Substitutions in a minibinder against a Kitasatospora acyl carrier protein

Target, an acyl carrier protein from Kitasatospora: MTDIASEQIPDVISQLVNLIAPTKKDRIGPDTKLVSELGYHSLAMVQMGLTLEDVFEFDGLPQERASALETVQEITDLVRELLDEGEGVLPTVDHLQSIVVPLGGDWPPAS

Starting binder: SNKLSSKELEEIRKKIREDLDQFEDLIERAKNPERFKQILDVLQDFFEENADGMDEELLKRYIDVYESAIEKLKEAEAQ

Structure prediction before any mutation:
């Protein structure tokens, strides 16, 4: 049984963001903006929050910090910070796969 | 033209149904009061934007989805 390593968090976040995005892009990076570039509307924001809570088993996301997120990197930083504070857990590969596959993805991403 | 064709109305209703499917999934997955409150706010906006496209069946389904979120919120707050 293999856990996702903390070094893989940026790749996990990038995949989740793109899978949920109403407007797909060929490439997303740390500076990619959720609303203006990926078309995130209110429903997609709810889905992203729930998906992060499911993947990392957070009991909730801090509303003030979550509402201020604009970019992919800011999501990654929030997740790292919460895990460093002892909130949630890094997922197993099987757990992540159970979330990613219904969204139309696969972990690890094909290369 | 100011009239929706039968095909255009069918497309609108298909999208409303797909969005209601997604709301149901989110309600099932949510675990905390803040998410249920967020879902309810989005459901209210959704109704305001889409009510004109709902037939009787979709309106009833919307009400069922909304009431489900209310029940889930009550359960989450009771913990």
């Amino acid at each position: 049984m293999t856990d996702i390593a903390s070094e893989q968090i940026p790749d996990v976040i990038s995949q989740l963001v793109n899978l949920i995005a109403p407007t797909k892009k060929d490439r997303i990076g740390p500076d990619t903006k959720l609303v203006s570039e990926l078309g995130y509307h209110s429903l997609a924001m709810v889905q992203m929050g729930l998906t992060l809570e499911d993947v990392f088993e957070f009991d909730g996301l801090p509303q003030e910090r979550a509402s201020a997120l604009e970019t992919v990197q800011e999501i990654t930083d929030l997740v790292r910070e919460l895990l460093d504070e002892g909130e949630g857990v890094l997922p197993t590969v099987d757990h992540l796969q159970s979330i990613v596959v219904p969204l139309g993805g696969d972990w690890p991403p094909a290369s | 033209s100011n009239k929706l064709s039968s095909k255009e109305l069918e497309e609108i209703r298909k999208k409303i149904r797909e969005d209601l499917d997604q709301f149901e999934d989110l309600i099932e997955r949510a675990k905390n009061p803040e998410r249920f409150k967020q879902i309810l706010d989005v459901l209210q906006d959704f109704f305001e934007e889409n009510a004109d496209g709902m037939d009787e069946e979709l309106l009833k389904r919307y009400i069922d989805v909304y009431e489900s979120a209310i029940e889930k919120l009550k359960e989450a707050e009771a913990q």

All structures and binding effects described here were computed, and none were measured.

The first variant, A30Y with R35L, was strongly disfavored by the calculation. Binder A30, in a loop, had rested against target L50, while R35 on helix 2 lay against L50 and formed a salt bridge with target E53. The variant had no reliable docked structure. Crowding by tyrosine or loss of the charge pair could have been responsible.

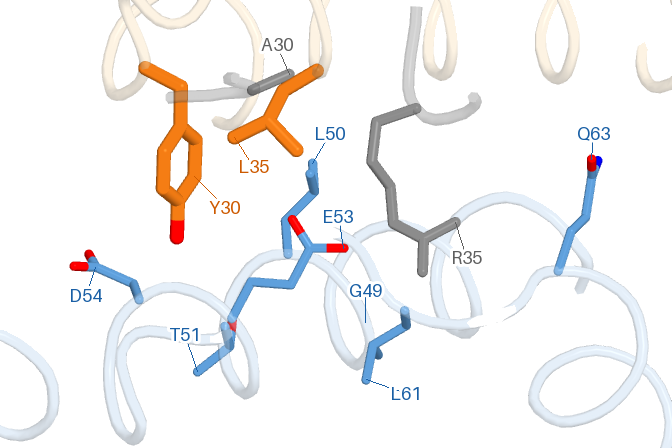
R35L and A30Y near target L50, E53 and D54, with old side chains gray, new ones orange and target residues blue. Only one of the repeated predictions is pictured each time, with dashes for its possible hydrogen bonds; the text follows the consensus of the predictions, so the two can differ.

F23L, N32R and D45E together outperformed the start in silico. On helix 1, L23 kept the contact with target L43. In the loop, R32 gave up the asparagine's hydrogen bonds to target E53 and the D59 backbone, and only grazed D59 and G60. On helix 2, E45 gained a hydrogen bond to target S42, plausibly through its longer reach. The credit could not be divided, and all three entered the working design.

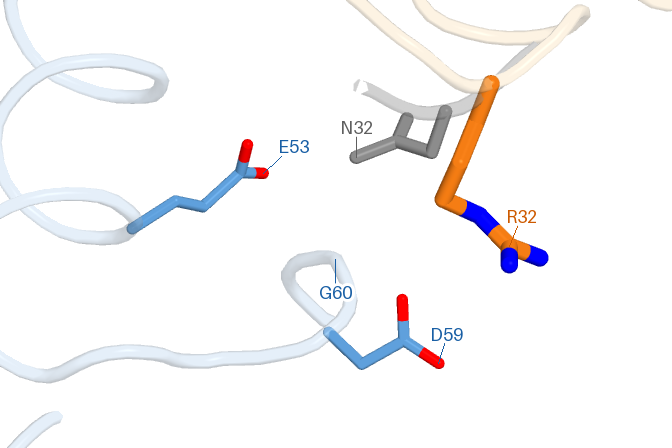
N32R beside target E53, D59 and G60.

E56Q ranked lower and was dropped. Neither side chain at this helix 3 position held a steady contact with the target. Binder R29 lost its packing against target L50, but the contacts offered no clear link to the substitution.

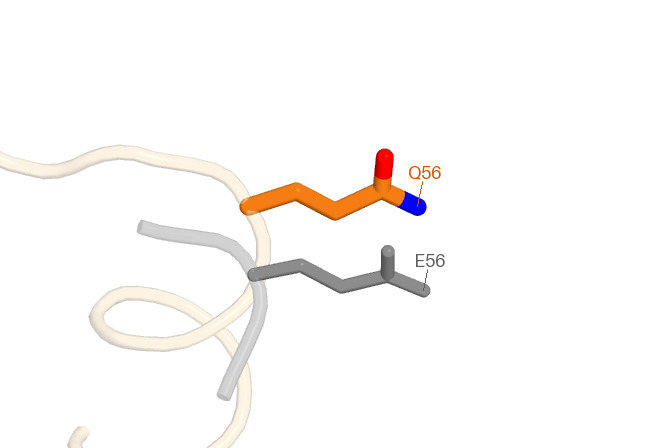
E56Q, with no target residue near enough to draw.

Pairing A30F with R35G was predicted to be very harmful, and no dependable pose emerged. An aromatic ring again replaced the alanine beside target L50. Glycine removed the side chain that had lain against target G49 and L50 and paired with E53, and it also tends to loosen helices. Either change might have sufficed.

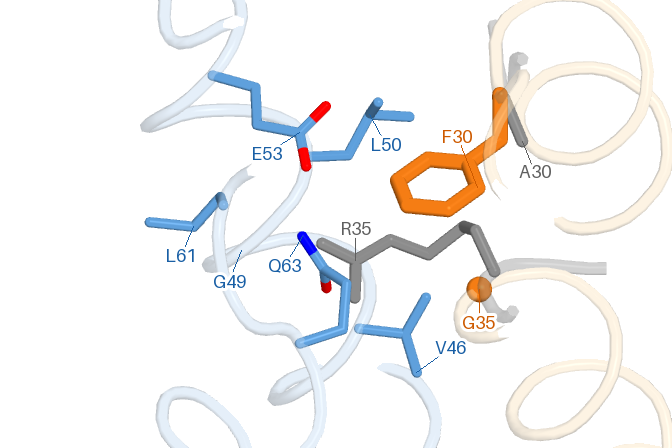
R35G and A30F near target G49, L50 and E53.

L23Y with E45T underperformed badly in silico. Binder L23 had packed against target L43, and E45 had hydrogen-bonded to target S42, but the variant could not be placed with confidence. Since the starting phenylalanine had been accommodated at 23, ring size alone seemed an unlikely cause. The added hydroxyl or the short threonine may have mattered.

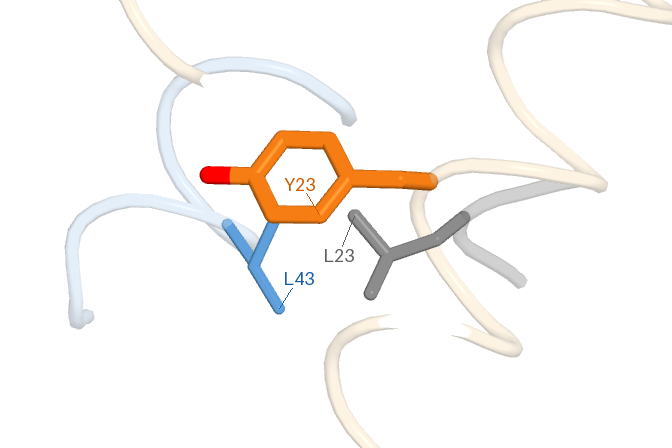
L23Y beside target L43.

The calculation disfavored E45H. Histidine lost the hydrogen bond to target S42 and found no lasting replacement, although binder R32 now packed against target D59. Glutamate, a long and flexible acceptor, probably suited the serine better.

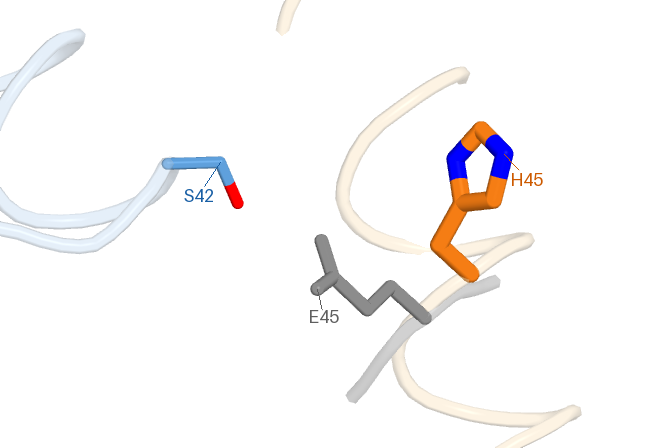
E45H beside target S42.

R29W ranked below the working design. From helix 1, arginine had touched target L50, hydrogen-bonded to T51 and formed a salt bridge with D54. Tryptophan packed against all three and hydrogen-bonded to D54, while binder D19 lost contact with target L43. Broader packing apparently did not make up for the missing charge pair and the bond to T51.

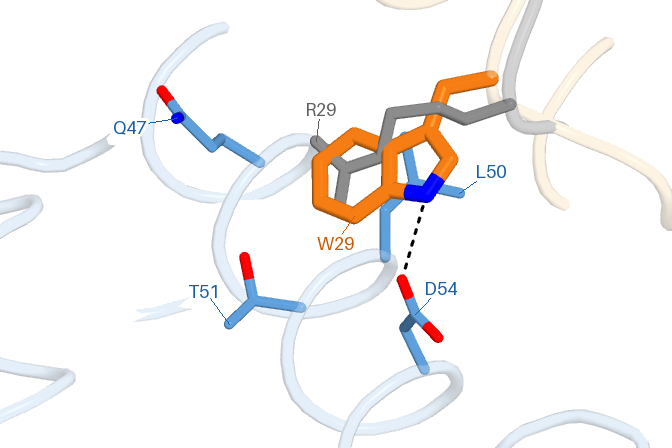
R29W among target Q47, L50, T51 and D54.

A30V was strongly disfavored by the calculation. Valine still touched target L50, but binder R29 lost that contact, and binder L26 and I39 came away from target V46. Even a modest branched side chain seemed to wedge the surfaces apart, which would also fit the earlier results with aromatic rings here.

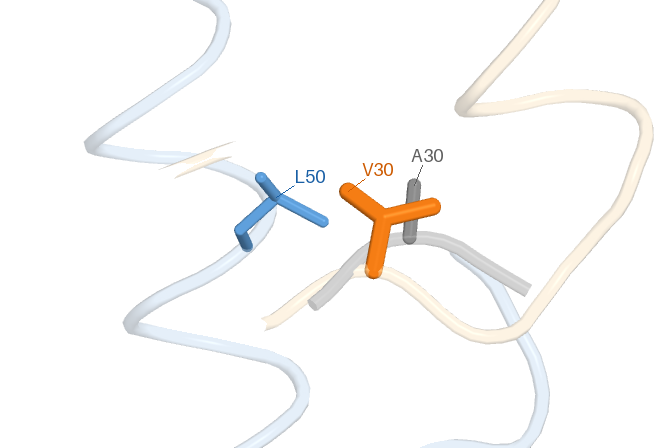
A30V against target L50.

R32M was predicted to be harmful. Arginine had brushed target D59 and G60, and methionine brushed only D59. Such faint contacts explained little, though a positive charge may have been useful near this acidic loop of the target.

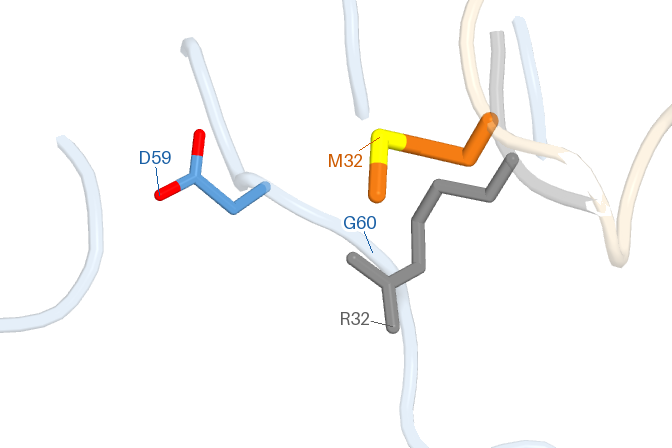
R32M near target D59 and G60.

Q22I ranked higher and joined the working design. On helix 1, glutamine had packed against target L43 and hydrogen-bonded to Q47, whereas isoleucine packed against both. Nonpolar cover for the leucine was plausibly worth more than the hydrogen bond, even though binder Q38 and I39 lost contact with target V46.

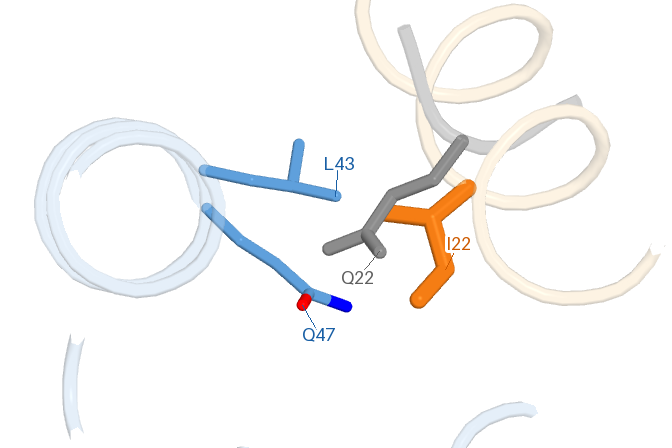
Q22I beside target L43 and Q47.

D19S with L59F was predicted to be harmless but no help, and was not kept. Serine on helix 1 only skimmed target L43, where aspartate had packed. Binder position 59, on helix 3, stayed clear of the target. Neither site seemed critical, unless their effects cancelled.

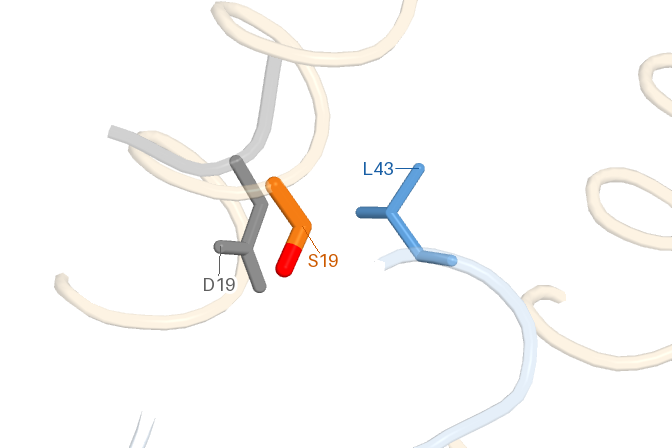
D19S near target L43.

L26E combined with R35I ranked far lower. Binder L26, on helix 1, had packed against target Q47 and L50. Glutamate kept those contacts, reached V46 and hydrogen-bonded to the Q47 backbone, but put a charge on a largely nonpolar patch, probably at a cost. Isoleucine at 35 lost the salt bridge to target E53 and a hydrogen bond to the G49 backbone, and hardly reached L50. Binder R32 paired with E53 instead, without rescuing the variant.

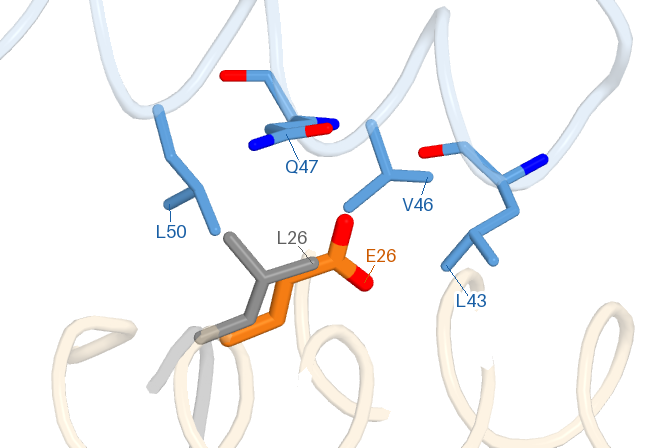
L26E among target L43, V46, Q47 and L50.

I22R, R35H and V42F together underperformed by a wide margin in silico. R22 touched target L43 and hydrogen-bonded to Q47. H35 packed against target V46 and L50 but no longer engaged E53. On helix 2, F42 kept target L43 while trading S42 for H41, and binder E45 lost its bond to S42. These lost polar contacts may have contributed, but no single substitution could be blamed.

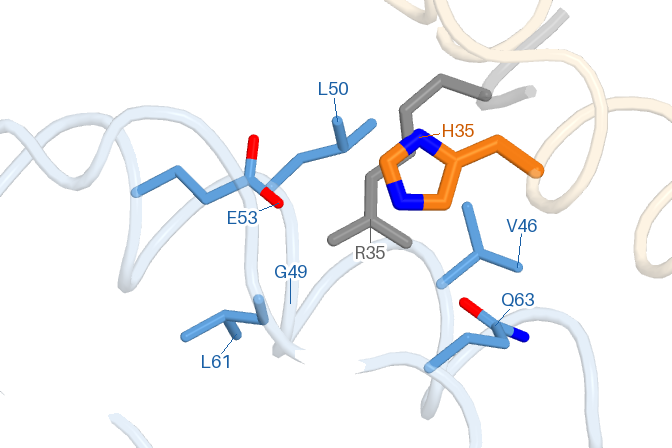
R35H near target V46, G49, L50 and E53.

R32I was predicted to be very harmful. In the working design as now modelled, R32 formed a salt bridge with target D59, and with isoleucine no trustworthy pose remained. Taken with the methionine result, this suggested that the site disliked nonpolar side chains, especially a short, branched one.

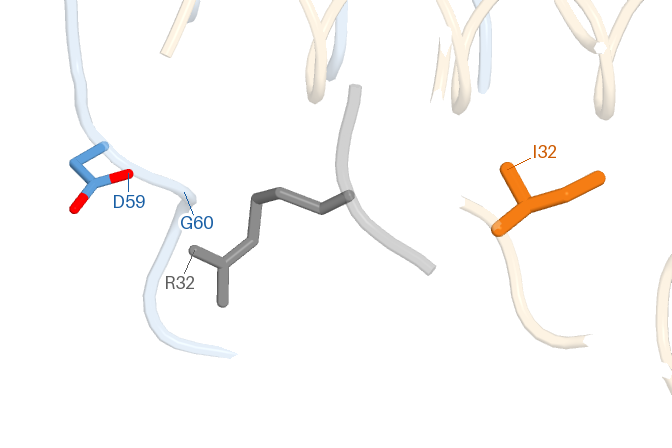
R32I near target D59 and G60, with the variant laid onto the earlier design's pose.

The calculation favored R35Q with F47G, and both were carried forward. Glutamine kept the packing against target L50 and replaced the salt bridge to E53 with a hydrogen bond, while losing the contacts with G49. Binder R32 gained a salt bridge to E53, and binder Q38 and V42 packed against target V46. Position 47, on helix 2, had no steady target contact before or after. A positive charge at 35 was evidently dispensable in this setting, but the gain could not be assigned to either substitution.

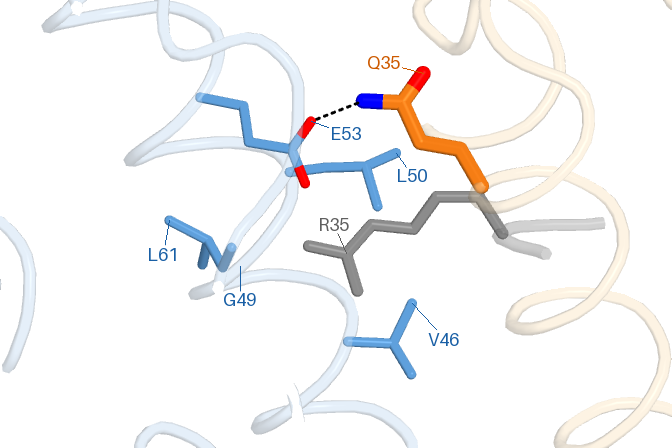
R35Q near target V46, G49, L50 and E53.

G53Y ranked about level with the working design and was not adopted. This binder position on helix 2 made no lasting target contact with either residue, which probably explained its tolerance. Binder R32 lost its packing against target D59 at no evident cost.

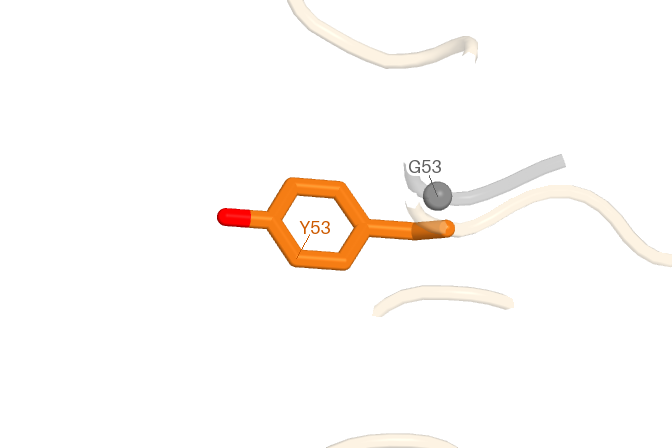
G53Y, with no target residue close enough to show.

I22L underperformed in silico. Leucine touched target L43 and Q47 just as isoleucine had, but binder R32 stopped packing against target D59, and binder V42 against target V46. Because the two side chains differ only in branching, shape seemed to matter here beyond hydrophobicity.

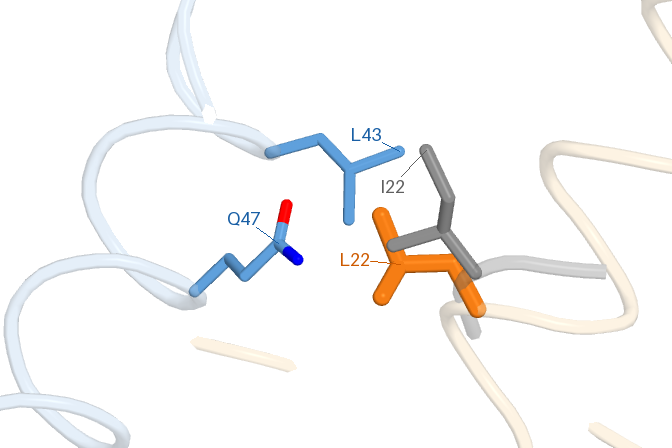
I22L beside target L43 and Q47.

I22Q, A30Y and Q38L together were heavily disfavored by the calculation, and the binder took a different pose. Q22 lost the packing against target L43 and Q47, and Y30 lacked even the alanine's light touch on target L50. On helix 2, L38 met target Q63, where glutamine had met V46. Bulk at 30 was a plausible cause, given A30V, but was not isolated here.

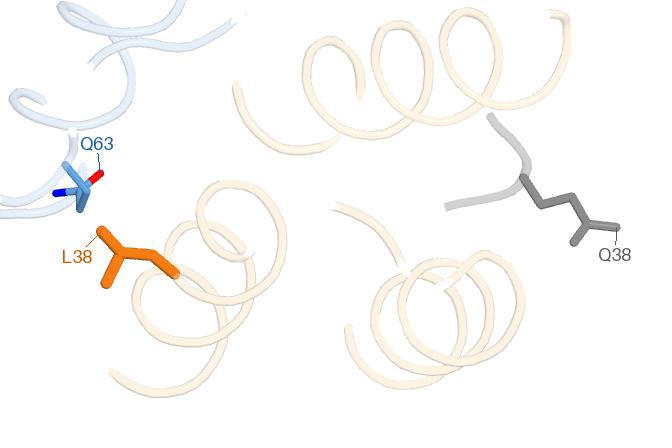
Q38L near target Q63, with the old binder laid onto the new pose.

The best design overall carried Q22I, F23L, N32R, R35Q, D45E and F47G. It ranked far higher than the start, with a confidently predicted interface.

Final binder: SNKLSSKELEEIRKKIREDLDILEDLIERAKRPEQFKQILDVLQEFGEENADGMDEELLKRYIDVYESAIEKLKEAEAQ

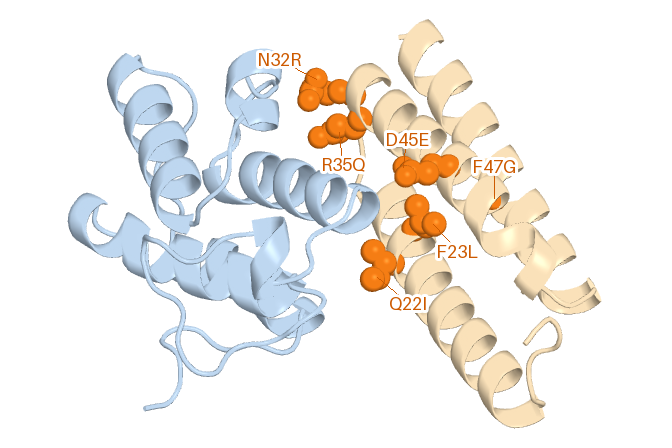
The final complex, with the target pale blue, the binder pale orange and side chains that differ from the start as orange spheres.

For this target, the predictions favor nonpolar cover over the helical patch of L43, V46 and L50. Binder I22, L23, L26 and V42 supplied much of it, with Q38 also resting on V46, and isoleucine was preferred to glutamine or leucine at 22. Around that patch they favor long polar side chains: binder R29 for target T51 and D54, R32 for target E53 and D59, and E45 for target S42. Binder position 35 appeared to need a side chain able to touch target L50 while bonding to E53, as glutamine and arginine did, although it was never changed alone.

The predictions argue for keeping binder position 30 as small as alanine, and against tryptophan at 29, nonpolar residues at 32 and histidine at 45. Tyrosine at 23, a charge at 22 or 26, and phenylalanine at 42 are also suspect, but were seen only alongside other substitutions.